A phenylalanine on a loop between helices stood out in the binding site of the target, a DUF4258 domain-containing protein from unclassified Caudoviricetes. Around it lay a largely hydrophobic surface of helices and strands, edged with charged side chains.

Target sequence: MAFEGPSKGSENRSRIRVSDHAVLRYLERIGGFDIERLRGEISRRVTADWNGSGLYVPFSGHSFVVRQDADGPIVTTILEQPRKLRPFREFESND

Starting minibinder, 74 residues: SALDFFSPDLQRSIFRLARRLAEVEEGRELTEEGAERGGVELAELLTRFVAGAISGEEFMRRVRRMLRRILRSQ

Folding the sequences together gives this model.
Amino acid sequence: MAFEGPSKGSENRSRIRVSDHAVLRYLERIGGFDIERLRGEISRRVTADWNGSGLYVPFSGHSFVVRQDADGPIVTTILEQPRKLRPFREFESND
Amino acid sequence: SALDFFSPDLQRSIFRLARRLAEVEEGRELTEEGAERGGVELAELLTRFVAGAISGEEFMRRVRRMLRRILRSQ
């Protein structure tokens, strides 16, 4: 008799965790995928297009989100349908 | 799509990765159309993971969900 049924619903603590590094290694070793090339292409394209202060870097119907970290700007995600580059900043020009 | 962001060689690598992951994770083959659909979604998931926006565990969970959906539609 296997312990599949009841223990599946609360597995956060009872199962072995998988680190981000282990997943990167899995993609490289088992997947045959060059993670560092991916990082490099992202970094180059975002760096070329980032104006030095914006939160969004637009790209063909997507936006990278650039945030400031202790070590400088970093890409934190990608959005499929980005808001405008200058999202609604209510200047006083409204009235 | 996120794929348009990457060089053609990297795009092909992402398609190949989608096929490989379907084989390893689900024991099944993607069709060529399935690999193209999977590659589009995988490019975004890879980008989010590499950028630190999602954990490796969340990445794998979303990849498995994507693969199962595509395989069901084949």
């Amino acid at each position: 008799m296997a312990f599949e049924g009841p223990s599946k619903g609360s597995e956060n603590r009872s199962r072995i965790r998988v680190s981000d590094h282990a997943v990167l290694r899995y993609l490289e070793r088992i997947g045959g995928f060059d993670i560092e090339r991916l990082r490099g292409e992202i970094s180059r394209r975002v760096t070329a297009d980032w104006n030095g202060s914006g939160l969004y870097v637009p790209f063909s119907g997507h936006s990278f989100v650039v945030r400031q970290d202790a070590d400088g700007p970093i890409v934190t995600t990608i959005l499929e349908q980005p808001r405008k580059l200058r999202p609604f900043r209510e200047f006083e020009s409204n009235d | 799509s996120a794929l348009d962001f990457f060089s053609p060689d990297l795009q092909r690598s992402i398609f190949r990765l989608a096929r490989r992951l379907a084989e390893v994770e689900e024991g099944r083959e993607l069709t060529e159309e399935g690999a193209e659909r999977g590659g589009v979604e995988l490019a975004e998931l890879l980008t989010r993971f590499v950028a630190g926006a999602i954990s490796g565990e969340e990445f794998m969970r979303r990849v498995r969900r994507m693969l199962r959906r595509i395989l069901r539609s084949q």

Binder residues Leu10, Ser13, Ile14, Leu17 and Leu46 surrounded that phenylalanine, target Phe33. The binder's N-terminal loop lay along target Glu41 and Arg45, its second helix spanned the target's helices and strands, and its third began beside target Asp20. All structures and binding outcomes described here were computed, and none was measured. Each design was made by substituting residues in the running best binder and was compared with it.

Phe5 to Asp with Asp9 to Glu made the binder more likely to bind, by the model. In the N-terminal loop, Asp5 gave up the ring's contact with target Phe64 but formed a salt bridge with target Arg45. In the first helix, the longer Glu9 paired with target Arg37, which Asp9 had only grazed. Either charge pair may have helped, and both substitutions were carried forward.

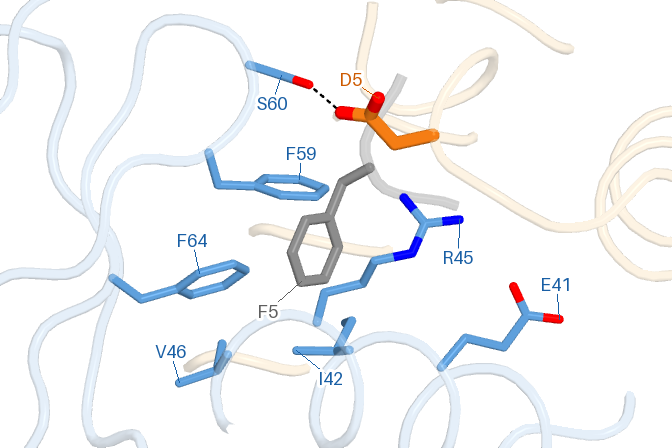
Phe5 to Asp, with the old side chain gray, the new one orange, and target residues including Arg45, Phe59 and Phe64 blue. Throughout, dashed lines are the polar contacts of just the one model drawn; the description keeps to bonds found in a majority of the models.

Thr31 to Ser left the predicted likelihood of binding about the same. Neither side chain made lasting contact with the target from this binder loop, so the lost methyl group probably mattered little. The running best was retained.

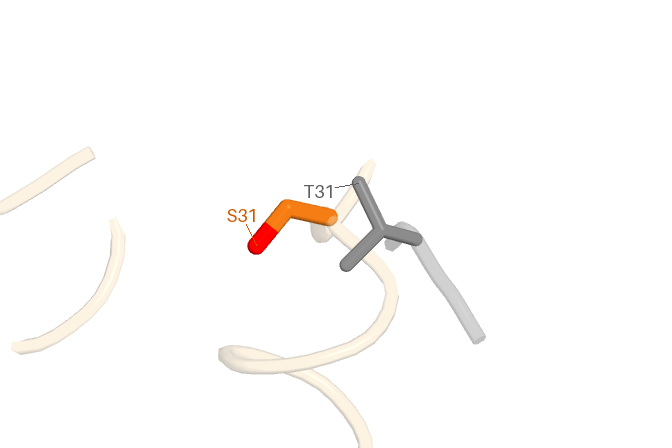
Thr31 to Ser, with no target residue near enough to draw.

With Arg48 to Phe, the model judged binding more likely. Arg48, in the second helix, had hydrogen-bonded to target His62 and formed a salt bridge with target Glu80. Phe48 lost both interactions and lay against target His62 and Ile78, suggesting that this patch of strand suited an aromatic ring better than a flexible charged chain. This design became the running best.

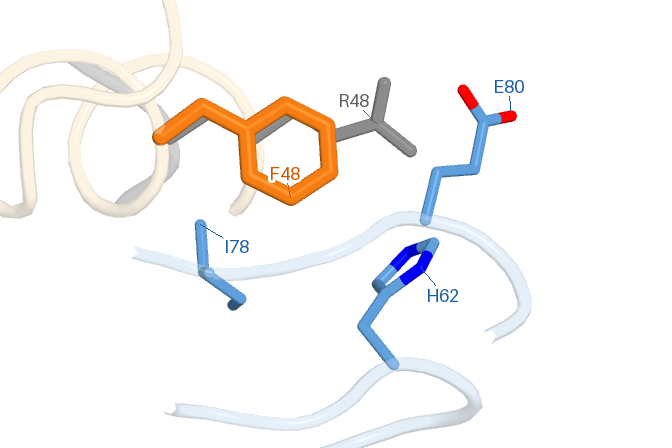
Arg48 to Phe beside target His62, Ile78 and Glu80.

A design combining Asp5 to Phe, Gly39 to Ala and Ser73 to Ala was about as likely to bind as the running best, by the model. Phe5 exchanged the salt bridge to target Arg45 for a backbone hydrogen bond and packing against target Phe59 and Phe64, possibly an even trade. Neither alanine engaged the target, and the set was not kept.

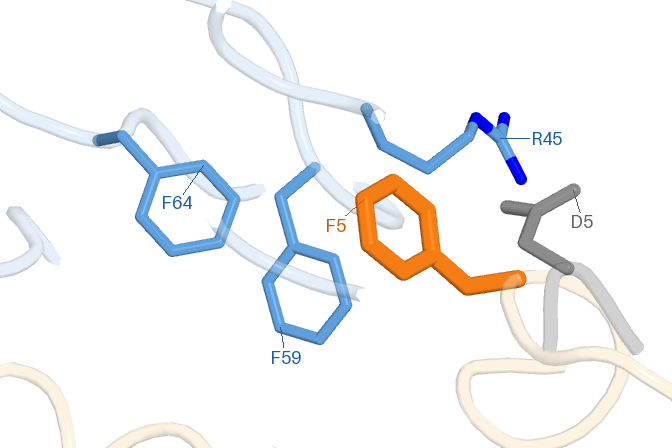
Asp5 to Phe with target Arg45, Phe59 and Phe64.

Ser73 to Arg made no appreciable difference to predicted binding and was not adopted. This position, at the end of the third helix, stayed out of the interface. A salt bridge appeared between binder Glu57 and target Arg15 without evident benefit.

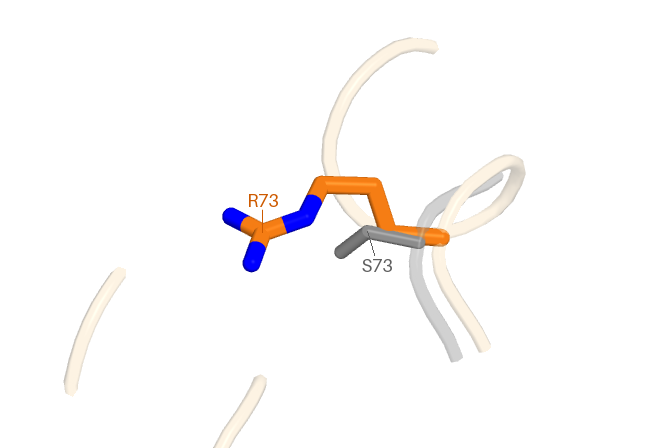
Ser73 to Arg, with no target residue within drawing range.

After Val50 to Met, binding was neither more nor less likely in the model. From the second helix, Val50 had touched target Leu38 and Arg39, and the longer methionine also reached target Ile35 and Ile42. The cost of ordering a flexible side chain may have offset the added packing. Valine stayed.

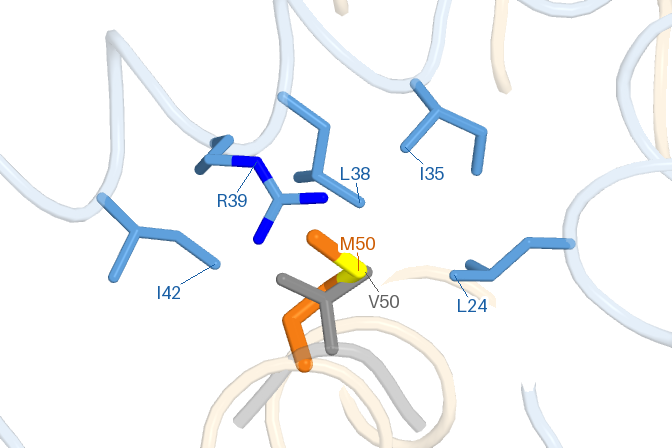
Val50 to Met among target Ile35, Leu38, Arg39 and Ile42.

Glu9 to Leu with Gly56 to Glu gave a design far less likely to bind, by the model. Leu9 touched target Arg37 but could not pair with its charge. At the start of the third helix, Gly56 had made a backbone hydrogen bond to target Asp20, which Glu56 lost while meeting target Val23. A side chain here, particularly an acid near an aspartate, may have prevented close approach. Both substitutions were dropped.

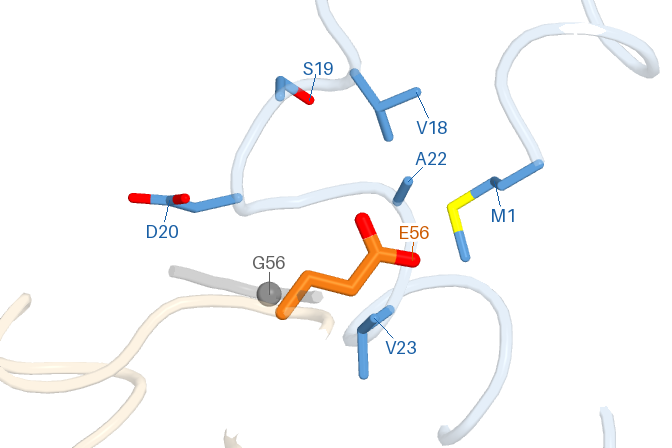
Gly56 to Glu near target Val18, Asp20 and Val23.

For Glu9 to Lys, the modelled likelihood of binding was essentially unchanged. Lysine replaced the salt bridge with a like charge beside target Arg37. Tolerance of this reversal implied that the bridge contributed little, and pointed to position 56 as the likelier cause of the preceding loss. Glu9 remained in the running best.

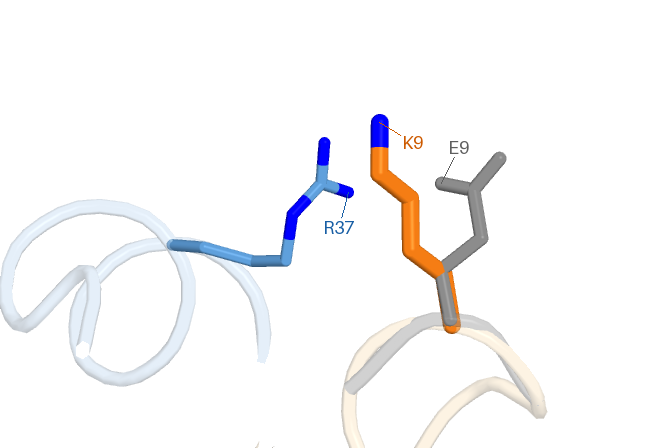
Glu9 to Lys next to target Arg37.

Gly56 to Phe, on its own, made predicted binding far less likely and was discarded. The ring contacted target Val23, Tyr26 and Leu27, but the backbone hydrogen bond to target Asp20 disappeared and contacts along the binder's first helix shifted. New hydrophobic contact apparently could not replace the close backbone fit that glycine allowed.

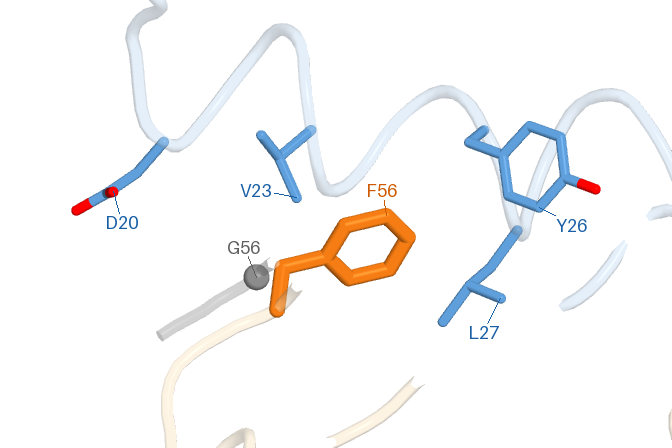
Gly56 to Phe with target Asp20, Val23, Tyr26 and Leu27.

The model rated Arg20 to Ser with Glu44 to Ala less likely to bind. In the first helix, Ser20 kept a hydrogen bond to the backbone of target Ile30 but no longer touched target Gly31. In the second, Ala44 lost the glutamate's hydrogen bond to target His62. Binder Leu21 and Phe49 also parted from target Tyr26 and Leu27, respectively. Either substitution could have been responsible, and neither was kept.

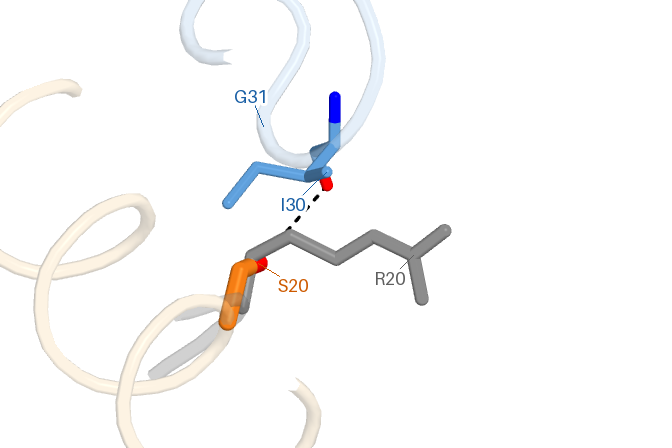
Arg20 to Ser beside target Ile30 and Gly31.

Thr47 to Ile with Ala51 to Lys lowered the computed likelihood of binding. Both lay in the second helix, facing the target's strands. Ile47 preserved contact with target Phe59 and Phe64 and added Ile42, whereas Lys51 exchanged the alanine's contacts with target Phe64, Thr77 and Ile78 for Val75. A long charged chain may have fitted poorly where a methyl group had sat, although the two effects were not separated. The running best stood.

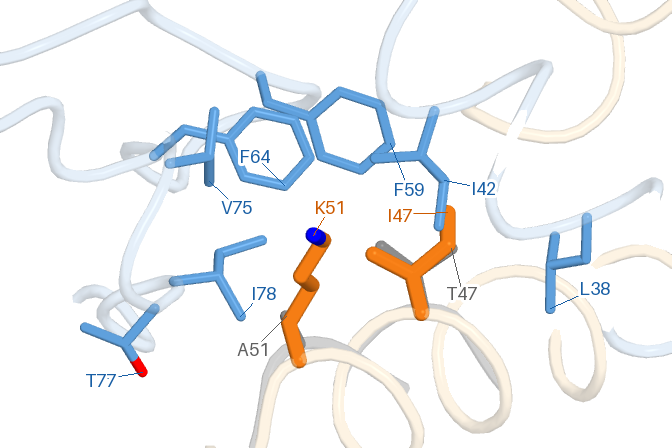
Thr47 to Ile and Ala51 to Lys amid target Ile42, Phe59, Phe64, Val75 and Ile78.

With Glu9 to Val and Gly56 to Val, the binder was far less likely to bind, by the model. Val9 lost the salt bridge to target Arg37. Val56 rested against target Asp20 and Val23 without the backbone hydrogen bond, again consistent with a lack of room for a side chain. The pair was set aside.

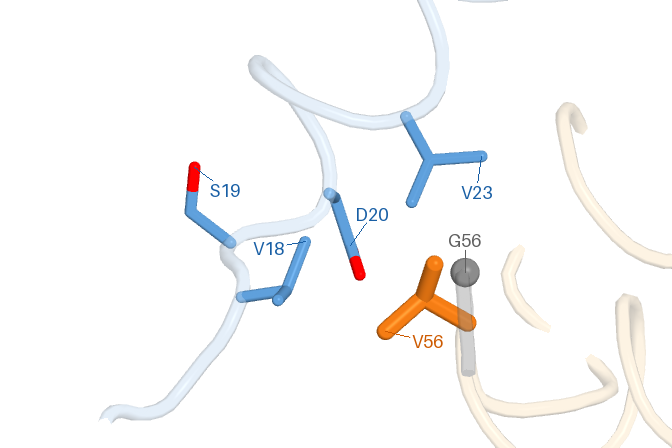
Gly56 to Val near target Val18, Ser19, Asp20 and Val23.

Glu9 to Gln, Leu21 to Gln and Leu46 to Val together made binding far less likely in the model and were rejected. The binder could not be placed reliably, so no new contacts could explain the result. Previously, Leu21 had lain against target Tyr26 and Leu27, and Leu46 against target Phe33. Making one polar and shortening the other plausibly disrupted the hydrophobic centre of the interface.

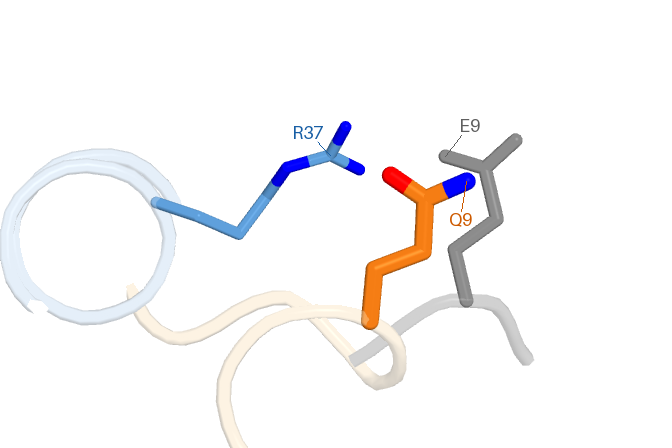
Glu9 to Gln beside target Arg37, with the variant superimposed on the earlier design's pose.

Ser7 to Met with Phe49 to Tyr was predicted to be far less likely to bind. In the N-terminal loop, Met7 kept the backbone hydrogen bond to target Glu41 but lost the one made by the serine hydroxyl. In the second helix, Tyr49 hydrogen-bonded to the backbone of target Asp20 and lost contact with target Leu27. Removing one hydroxyl, or crowding another into a mostly nonpolar pocket, could explain the decline. Neither substitution was retained.

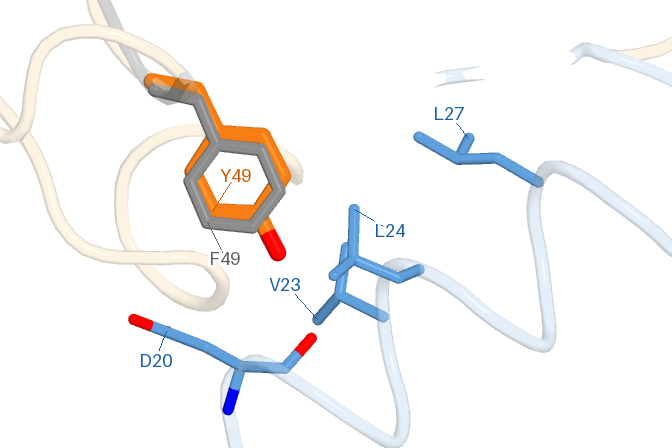
Phe49 to Tyr among target Asp20, Val23, Leu24 and Leu27.

Phe6 to Val left the binder less likely to bind, by the model. The ring had reached from the N-terminal loop to target Leu38 and Phe59, whereas valine only brushed target Glu41. Binder Ala2 also lost its backbone hydrogen bond to target Ser60. Valine was probably too short to anchor the loop, and Phe6 stayed.

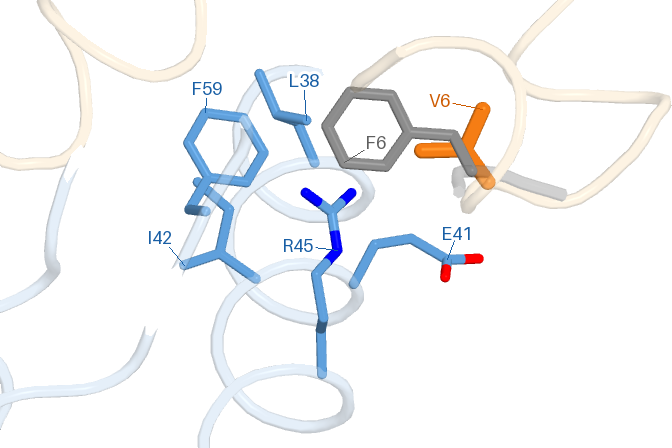
Phe6 to Val with target Leu38, Glu41 and Phe59.

Combining Asp5 to Phe, Val50 to Met and Ala53 to Ser made modelled binding more likely. Phe5 traded the salt bridge with target Arg45 for contact with target Phe59 and Phe64, and Met50 extended to target Ile35 and Ile42. Ser53, in the loop after the second helix, settled against target Ile78, which alanine had scarcely reached. Phe5 and Met50 had brought no gain in separate earlier designs and Ser53 was never tested alone, so the benefit could have come from the serine or from the combination. All three were kept.

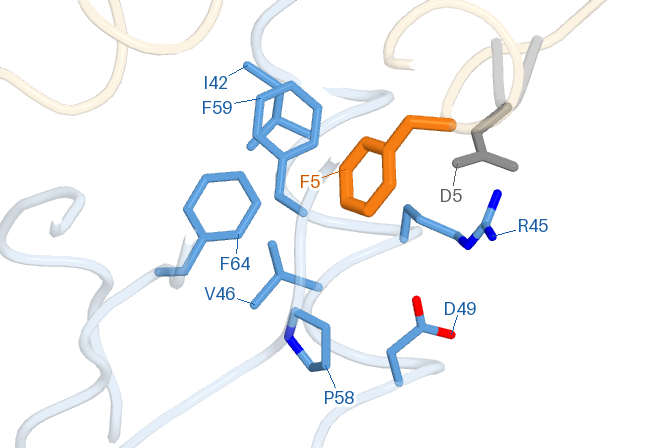
Asp5 to Phe amid target Ile42, Arg45, Phe59 and Phe64.

This design was the best overall, with a confidently predicted interface, and by the model it was far more likely to bind than the starting binder. Its net substitutions were Asp9 to Glu, Arg48 to Phe, Val50 to Met and Ala53 to Ser.

Final sequence: SALDFFSPELQRSIFRLARRLAEVEEGRELTEEGAERGGVELAELLTFFMAGSISGEEFMRRVRRMLRRILRSQ

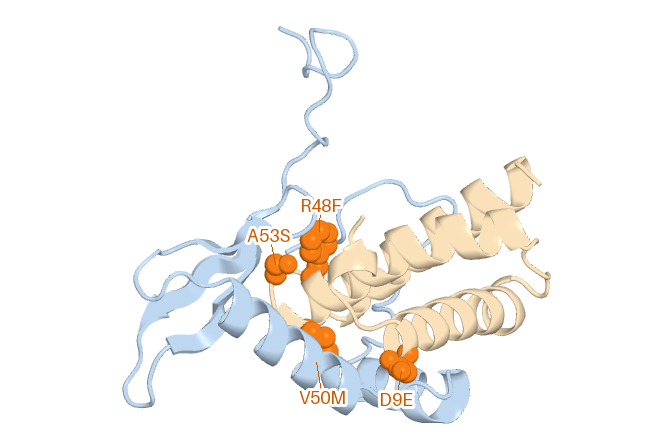
The final complex, with the target pale blue, the binder pale orange, and side chains that differ from the start as orange spheres.

The predictions favored a binder with a broad hydrophobic face. Its Leu10, Ile14, Leu17 and Leu46 enclosed target Phe33, its Leu21 met target Tyr26 and Leu27, and its Phe49 covered target Val23, Leu24 and Leu27. Single substitutions most clearly supported three binder residues: Gly56 for backbone approach to target Asp20, Phe48 against target His62 and Ile78, and a large hydrophobic Phe6 near target Leu38. Binder Phe5, Met50 and Ser53 were favored as a set, while the charge at position 9 and the changes at positions 31 and 73 mattered little.

The predictions disfavored every replacement tried for binder Gly56, as well as shortening Phe6 to valine. With less certainty, because the substitutions came in groups, they also argued against a polar residue at binder position 21, a shorter one at 46, tyrosine at 49, isoleucine at 47 with lysine at 51, and loss of the hydrogen-bonding side chains of Ser7, Arg20 and Glu44.